Point mutations in a minibinder against Csm2

The starting design was a helical minibinder of 77 residues, modelled with its second and fourth helices lying against a helical face of the CRISPR system Cms protein Csm2. All structures and effects described here come from a computer prediction of the interface, and none was measured.

Target sequence: MKQRKERLPGKESHQKLSQEDVVKWVREGPNTELIDKVNEFSEDLKRKNLATSQIRQVFTRLKAIEAKGYSKEIRIEFLMLKPHLAYAAGRHPNIKPLKQIIDYGIDEVVQGDEDGEQPRFKNFCKLFEAILAYHRFHGGR

Starting binder: MSEEEKEKIRKFLIKKYEKKLEPIFELAKNGLSQEGIVKKAKEVEIEFENSPEQKALNEDAVFNYLFDKFLEQLRKI

Backbone model:
């Protein structure tokens, strides 16, 4: 019989938001477990002094893509978010954990069946929004 | 570093890296996939970021210019 997993608050919070978690969120959307992991991930970003000014431009481009409607034509602008975020991470190494998570998400959106790409894109937008919302909640600037 | 020195470095970087990006547009016209275009652009970005001139300049102005210019050119294809 397994012991209870949770003994003390915070001690078992080392479960990292993983590539598998991002893939699941992008394919299927959020669930309670994934939201908890994103919350903790965003708290870690705040603790590493992530400044949102560099990722705000990336996020603004994402929102512009969403507003135009995700399509085969706009897809190149979505993919170009990866080099944009790579540049930002090179300038500010504390962005690297975010870059990794966002890269997993972008890759999963563009993989597989073309008809599923738009729903996966919508779930990706929710993921990025959730990360930024929790980062702000934790006092991130 | 003086603003005059920074402007010289900005012009040098823009000239150099616009040239490095130019072959990507020809590849795009000849059917390189979107993923391939992004991969090539990322290779140029890594070189740019690691250049001594960009490291010394330590600002985002040239990157922002090249990025916006690159997207503008891709839309024409």
């Amino acid at each position: 019989m397994k012991q209870r997993k949770e003994r003390l608050p915070g001690k078992e919070s080392h479960q990292k938001l993983s590539q598998e978690d991002v893939v699941k969120w992008v394919r299927e959307g959020p669930n309670t477990e994934l939201i908890d992991k994103v919350n903790e991930f965003s708290e870690d970003l705040k603790r590493k002094n992530l400044a949102t000014s560099q990722i705000r431009q990336v996020f603004t481009r994402l929102k512009a893509i969403e507003a135009k409607g995700y399509s085969k034509e706009i897809r190149i602008e979505f993919l170009m978010l990866k080099p944009h975020l790579a540049y930002a991470a090179g300038r500010h190494p504390n962005i690297k954990p975010l870059k990794q998570i966002i890269d997993y998400g972008i890759d999963e959106v563009v993989q597989g069946d073309e008809d599923g790409e738009q729903p996966r894109f919508k779930n990706f937008c929710k993921l990025f929004e959730a990360i930024l919302a929790y980062h702000r909640f934790h006092g991130g600037r | 570093m003086s603003e005059e020195e920074k402007e010289k470095i900005r012009k040098f970087l823009i000239k150099k890296y616009e040239k490095k990006l130019e072959p990507i547009f020809e590849l795009a016209k000849n059917g390189l996939s979107q993923e391939g275009i992004v991969k090539k652009a990322k290779e140029v970005e890594i070189e740019f970021e690691n250049s001594p001139e960009q490291k010394a300049l330590n600002e985002d102005a040239v990157f922002n210019y090249l990025f916006d210019k690159f997207l503008e050119q891709l839309r024409k294809i």

In the middle of the interface, binder residues V38, A41, F67, F70 and L71 gathered around the target's M80, while the binder's F63 lay against target H84 and Y87. Salt bridges surrounded this patch, joining binder E35, D60, D68 and R75 to target R75, R91, R61 and E77, respectively. Each candidate was made from, and compared with, the best design so far, called the reference. Mutations always refer to the binder.

The first candidate was N58L, in the loop before helix 4, where the asparagine hydrogen-bonded to target R91 through both side chain and backbone. It was a far poorer predicted binder, with no reliable placement on the target. Leucine has no side-chain oxygen to offer an arginine, which probably cost the loop an anchor.

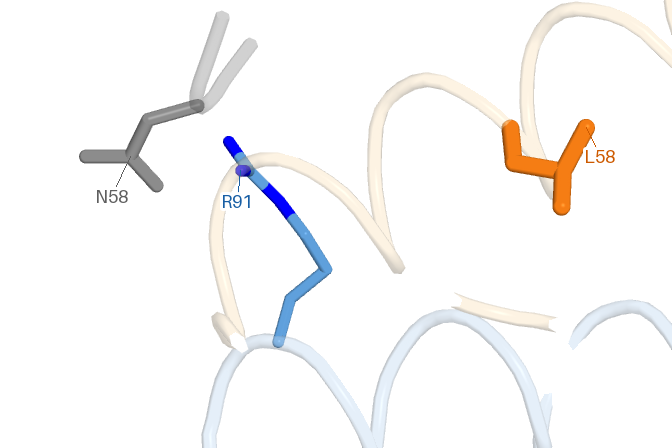
N58L laid onto the reference pose near target R91, with the old side chain in gray, the new one in orange and target residues in blue. In every panel, a dashed line is a polar contact in that particular model; a bond that most other predictions lack is treated as absent in the text.

D60H changed an aspartate in helix 4 that rested against target Y87, hydrogen-bonded to it and formed a salt bridge with target R91. This candidate came out behind in the prediction. The binder took a different pose, in which H60 only grazed target E28 and P30, suggesting that the aspartate helped to fix the original orientation.

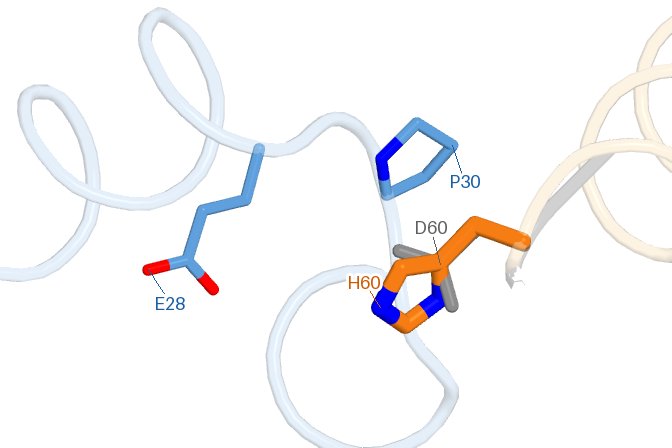
D60H with target E28 and P30, the old binder laid onto the new pose.

L71W replaced a helix 4 leucine that touched target M80. The prediction put it far behind the reference and gave no trustworthy arrangement of the complex. Tryptophan is also hydrophobic, but it may have been too bulky for the cluster around the methionine.

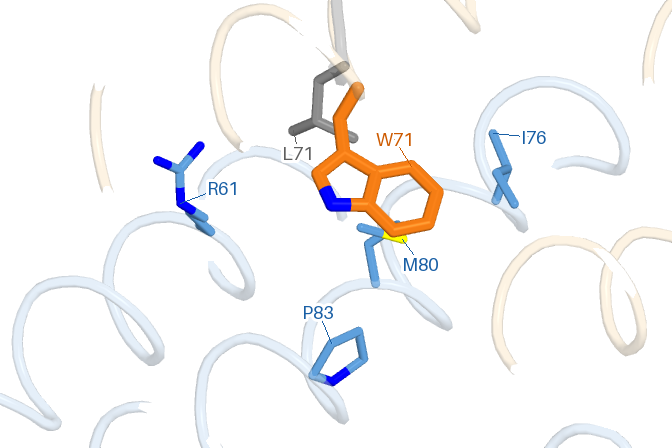
L71W laid onto the reference pose, with target R61, I76, M80 and P83.

D60N put an amide in place of the acid that engaged target Y87 and R91. The result was a much poorer predicted binder, whose position on the target was uncertain. Asparagine has nearly the shape of aspartate, so the missing negative charge was the likely cause.

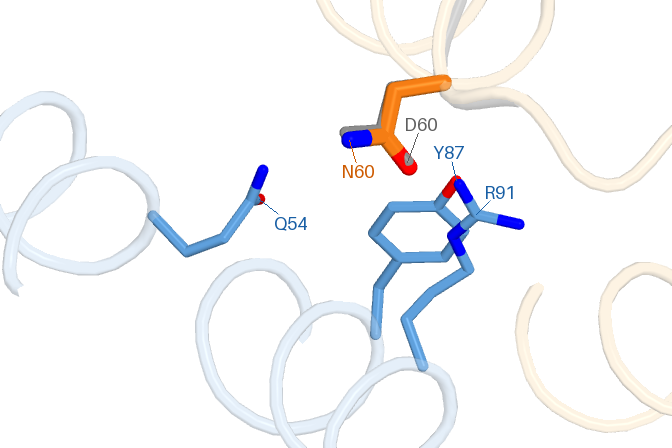
D60N laid onto the reference pose, with target Q54, Y87 and R91.

D60A cut the same partner of target Y87 and R91 back to a methyl group. It came out far behind, again without a dependable predicted pose. Histidine, asparagine and alanine differ widely in size, but all lack a carboxylate, which appeared to be what this site required.

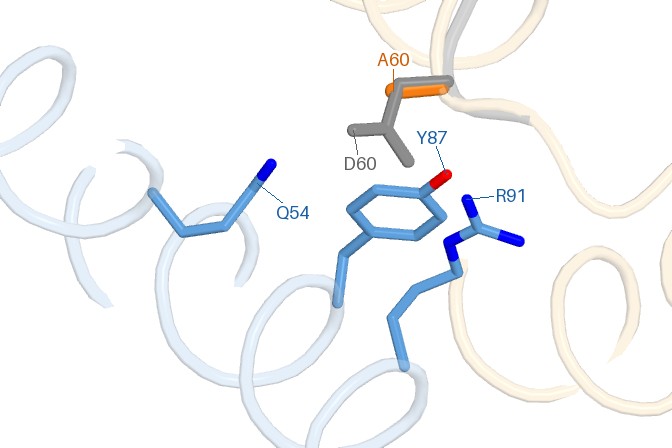
D60A laid onto the reference pose beside target Q54, Y87 and R91.

S33K altered a loop serine just before helix 2 that had no consistent contact with the target. This was a far poorer predicted binder and could not be placed with confidence. The contacts did not explain why, although an added positive charge may be unwelcome on approach to a surface rich in arginine and lysine.

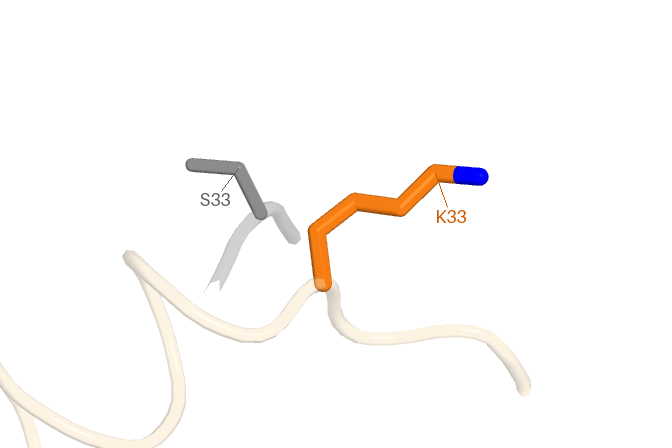
S33K, with no target residue near enough to be drawn.

Q34Y changed a helix 2 glutamine that hydrogen-bonded to target R75 and the backbone of target K72, while leaning on target R75 and I76. It fell far behind in the prediction. The tyrosine lay against target I76, L79 and M80 and hydrogen-bonded to the L79 backbone. Elsewhere, binder E49 gained bonds to target Y87 and R91, and binder N64 met target Q57. However, binder E35 lost its salt bridge to target R75, and binder I37 and V38 came away from target I76 and L79, respectively. The ring seemed to make room for itself at its neighbours' expense.

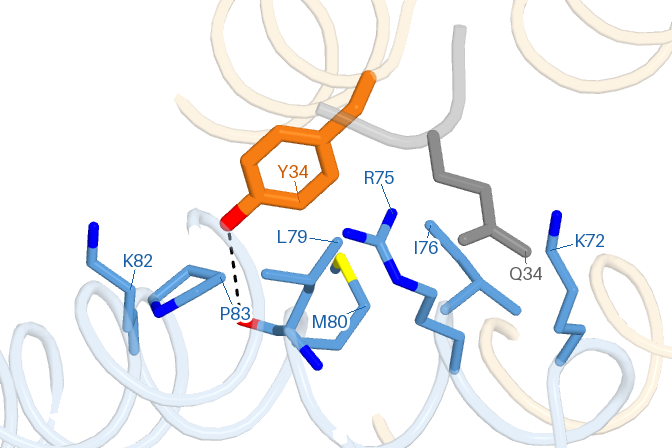
Q34Y among target K72, R75, I76, L79, M80, K82 and P83.

Q34N shortened that glutamine, the partner of target K72, R75 and I76, by one methylene. The candidate was a poorer predicted binder than the reference. Asparagine touched target I76 and L79 but made neither hydrogen bond. Binder E35 also lost its bridge to target R75, and binder V38 its contact with target M80. The shorter amide probably lacked the necessary reach.

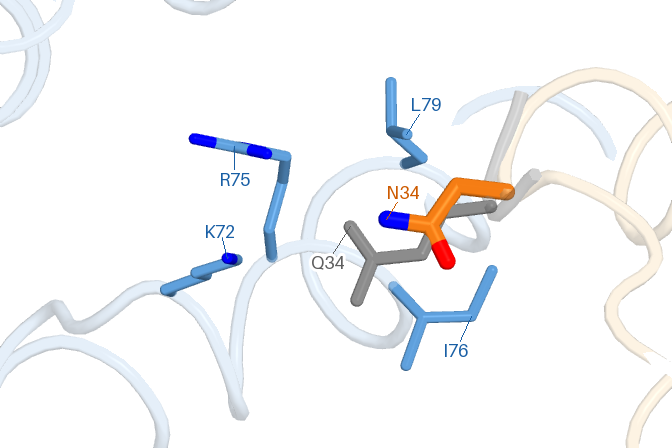
Q34N with target K72, R75, I76 and L79.

R75Y replaced the binder's own R75, in helix 4, which paired with target E77 while sitting near the positive charge of target K68. It came out far behind, and the prediction settled on no convincing pose. Any relief from repulsion was apparently outweighed by losing the salt bridge or by having to fit a ring there.

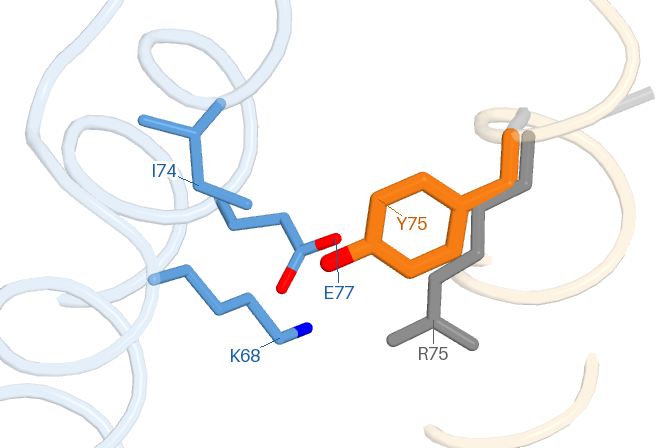
R75Y laid onto the reference pose, with target K68, I74 and E77.

F63R exchanged the helix 4 phenylalanine that lay against target H84 and Y87 for arginine. That made a much poorer predicted binder, with no well-defined docking position. The target's two rings probably suited an aromatic neighbour better than a flexible cation, especially with target R91 nearby.

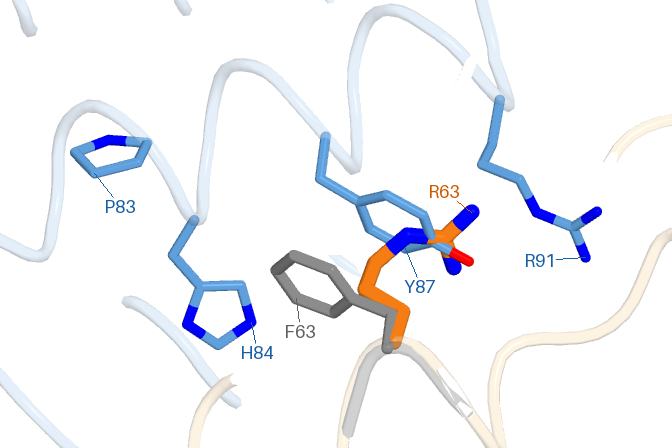
F63R laid onto the reference pose, with target P83, H84, Y87 and R91.

E49A trimmed a helix 2 glutamate that touched target G90 and hydrogen-bonded to its backbone. This candidate came out far ahead in the prediction and became the reference. The alanine sat against target Y87. A small, helix-favoring side chain plausibly let the surfaces close up without the cost of stripping water from a charge, and that could be worth more than a hydrogen bond.

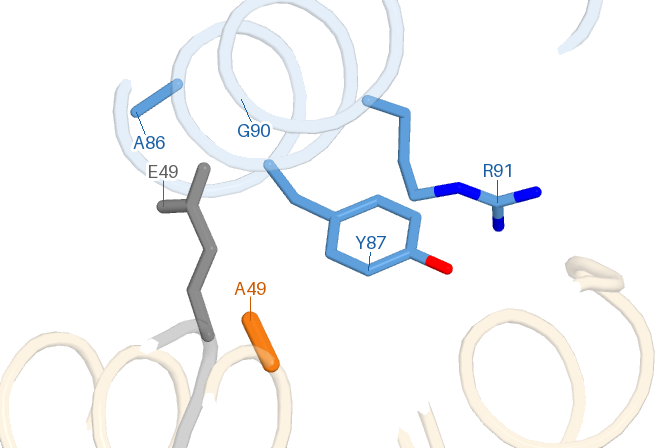
E49A with target A86, Y87, G90 and R91.

N58D was made on top of E49A, where the loop asparagine still hydrogen-bonded to target R91. It was a better predicted binder, so E49A/N58D was carried forward as the reference. The aspartate formed a salt bridge with target R91, though binder E45 lost a hydrogen bond to the backbone of target Y87. Taken with N58L, this suggested that position 58 needed a polar partner for the arginine, preferably a negative one.

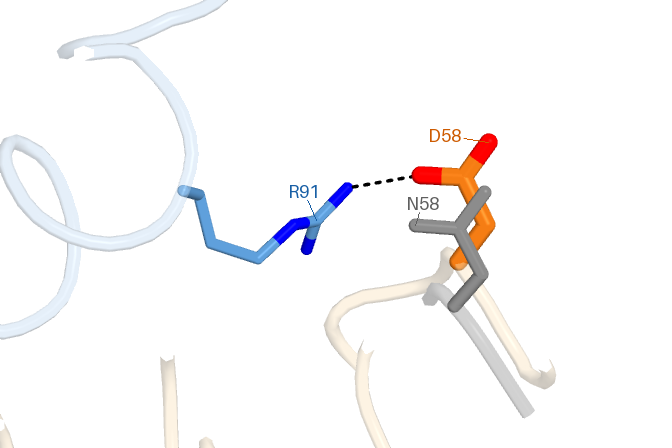
N58D beside target R91.

I46D placed an acid in helix 2 where isoleucine had touched target A86. It came out about level in the prediction and was not kept. The aspartate made no lasting target contact, but binder E45 regained its bond to the backbone of target Y87, and binder L71 reached target R61. Either these changes offset the loss, or the original contact contributed little.

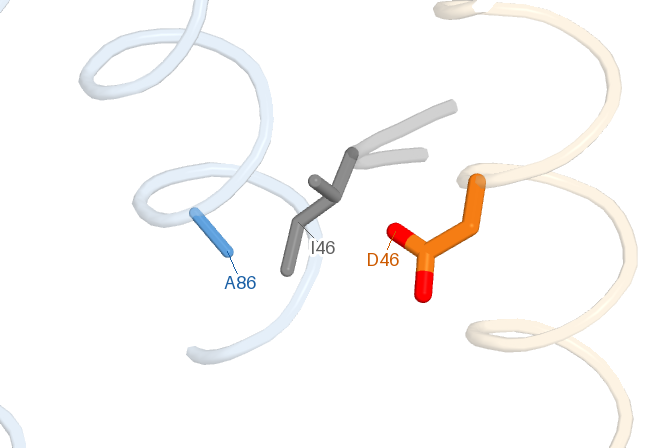
I46D beside target A86.

A41Y enlarged a helix 2 alanine that rested on target M80 and P83. It was neither a better nor a poorer predicted binder, and the reference stayed. Tyrosine touched the same two residues, while binder D60 no longer pressed against target Y87, nor binder L71 against target E77. There seemed to be room for the ring, but it found no additional partner.

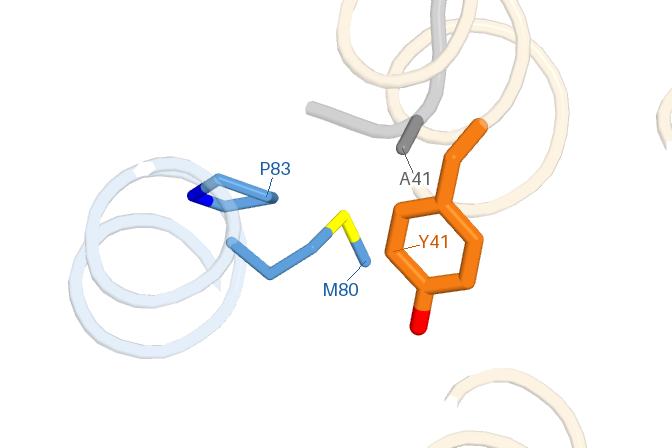
A41Y with target M80 and P83.

Q34E put a charge on the glutamine that, in this reference, hydrogen-bonded to target R75 and touched target I76 and L79. The prediction placed it behind. Glutamate kept both packing contacts and formed a salt bridge with target R75, so the contacts alone did not account for the result. One possibility is that a charge was costly beside two hydrophobic residues. With the tyrosine and asparagine variants, this pointed to a preference for a slender, neutral side chain of glutamine's length.

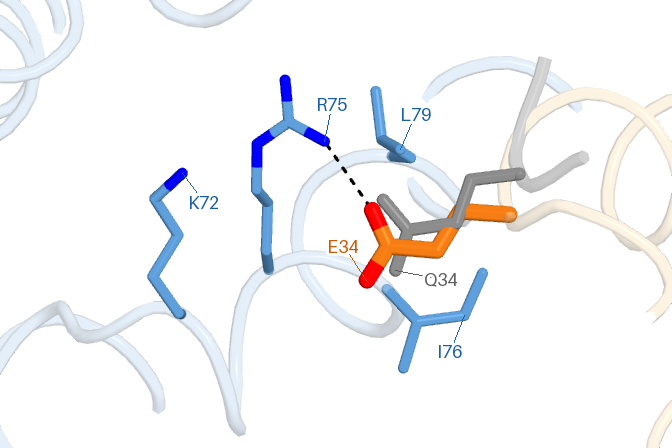
Q34E with target K72, R75, I76 and L79.

D68Y replaced the helix 4 aspartate that formed a salt bridge with target R61. It was a far poorer predicted binder, and no reliable pose emerged. The charge pair had probably helped to hold helix 4 in place, though the added bulk may also have mattered.

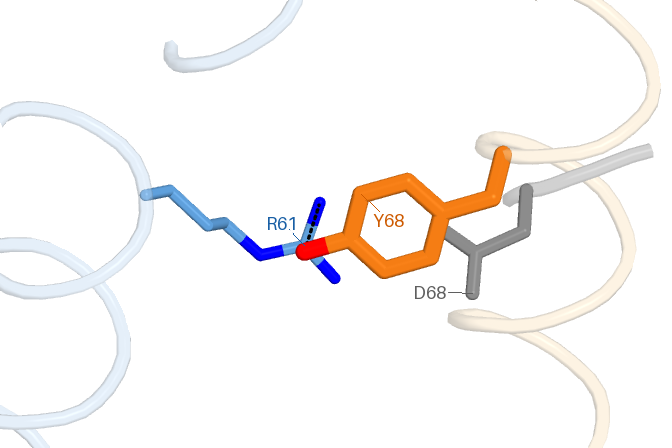
D68Y laid onto the reference pose near target R61.

The best design overall was E49A/N58D, a far better predicted binder than the start, with a confidently modelled interface.

Final binder: MSEEEKEKIRKFLIKKYEKKLEPIFELAKNGLSQEGIVKKAKEVEIEFANSPEQKALDEDAVFNYLFDKFLEQLRKI

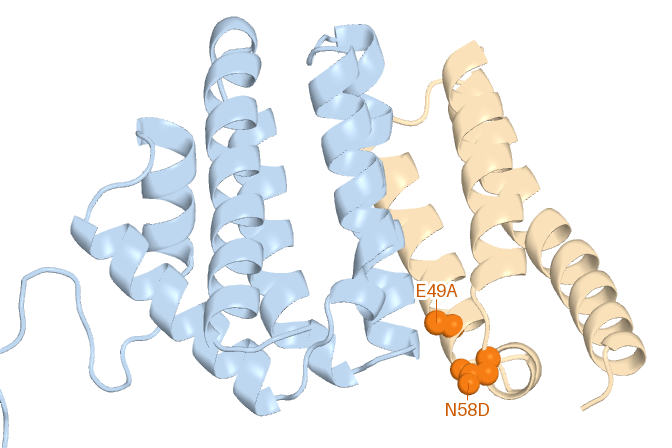
The whole final complex, with the target in pale blue, the binder in pale orange and the side chains changed by E49A/N58D as orange spheres.

Against this face of Csm2, the predictions favored a hydrophobic centre with well-placed charges around it. In the final model, binder A41, F67, F70, L71 and L74 surrounded target M80, binder V38 covered target L79 and P83, and the aromatic F63 of the binder met target H84 and Y87. Several of these binder positions were never varied, so their roles rested on the modelled contacts alone. Around that centre, the predictions preferred aspartates at binder positions 58 and 60 for target R91, an aspartate at 68 for target R61 and an arginine at 75 for target E77. They also favored a neutral glutamine at binder position 34 and a small alanine at 49, facing target Y87 and G90.

The changes they disfavored in the binder were removing those salt bridges, putting leucine at 58, placing large rings at 34 or 71, shortening or charging the side chain at 34, and adding positive charge at 33 or 63. Binder positions 41 and 46 each tolerated the one substitution tried, with no predicted gain.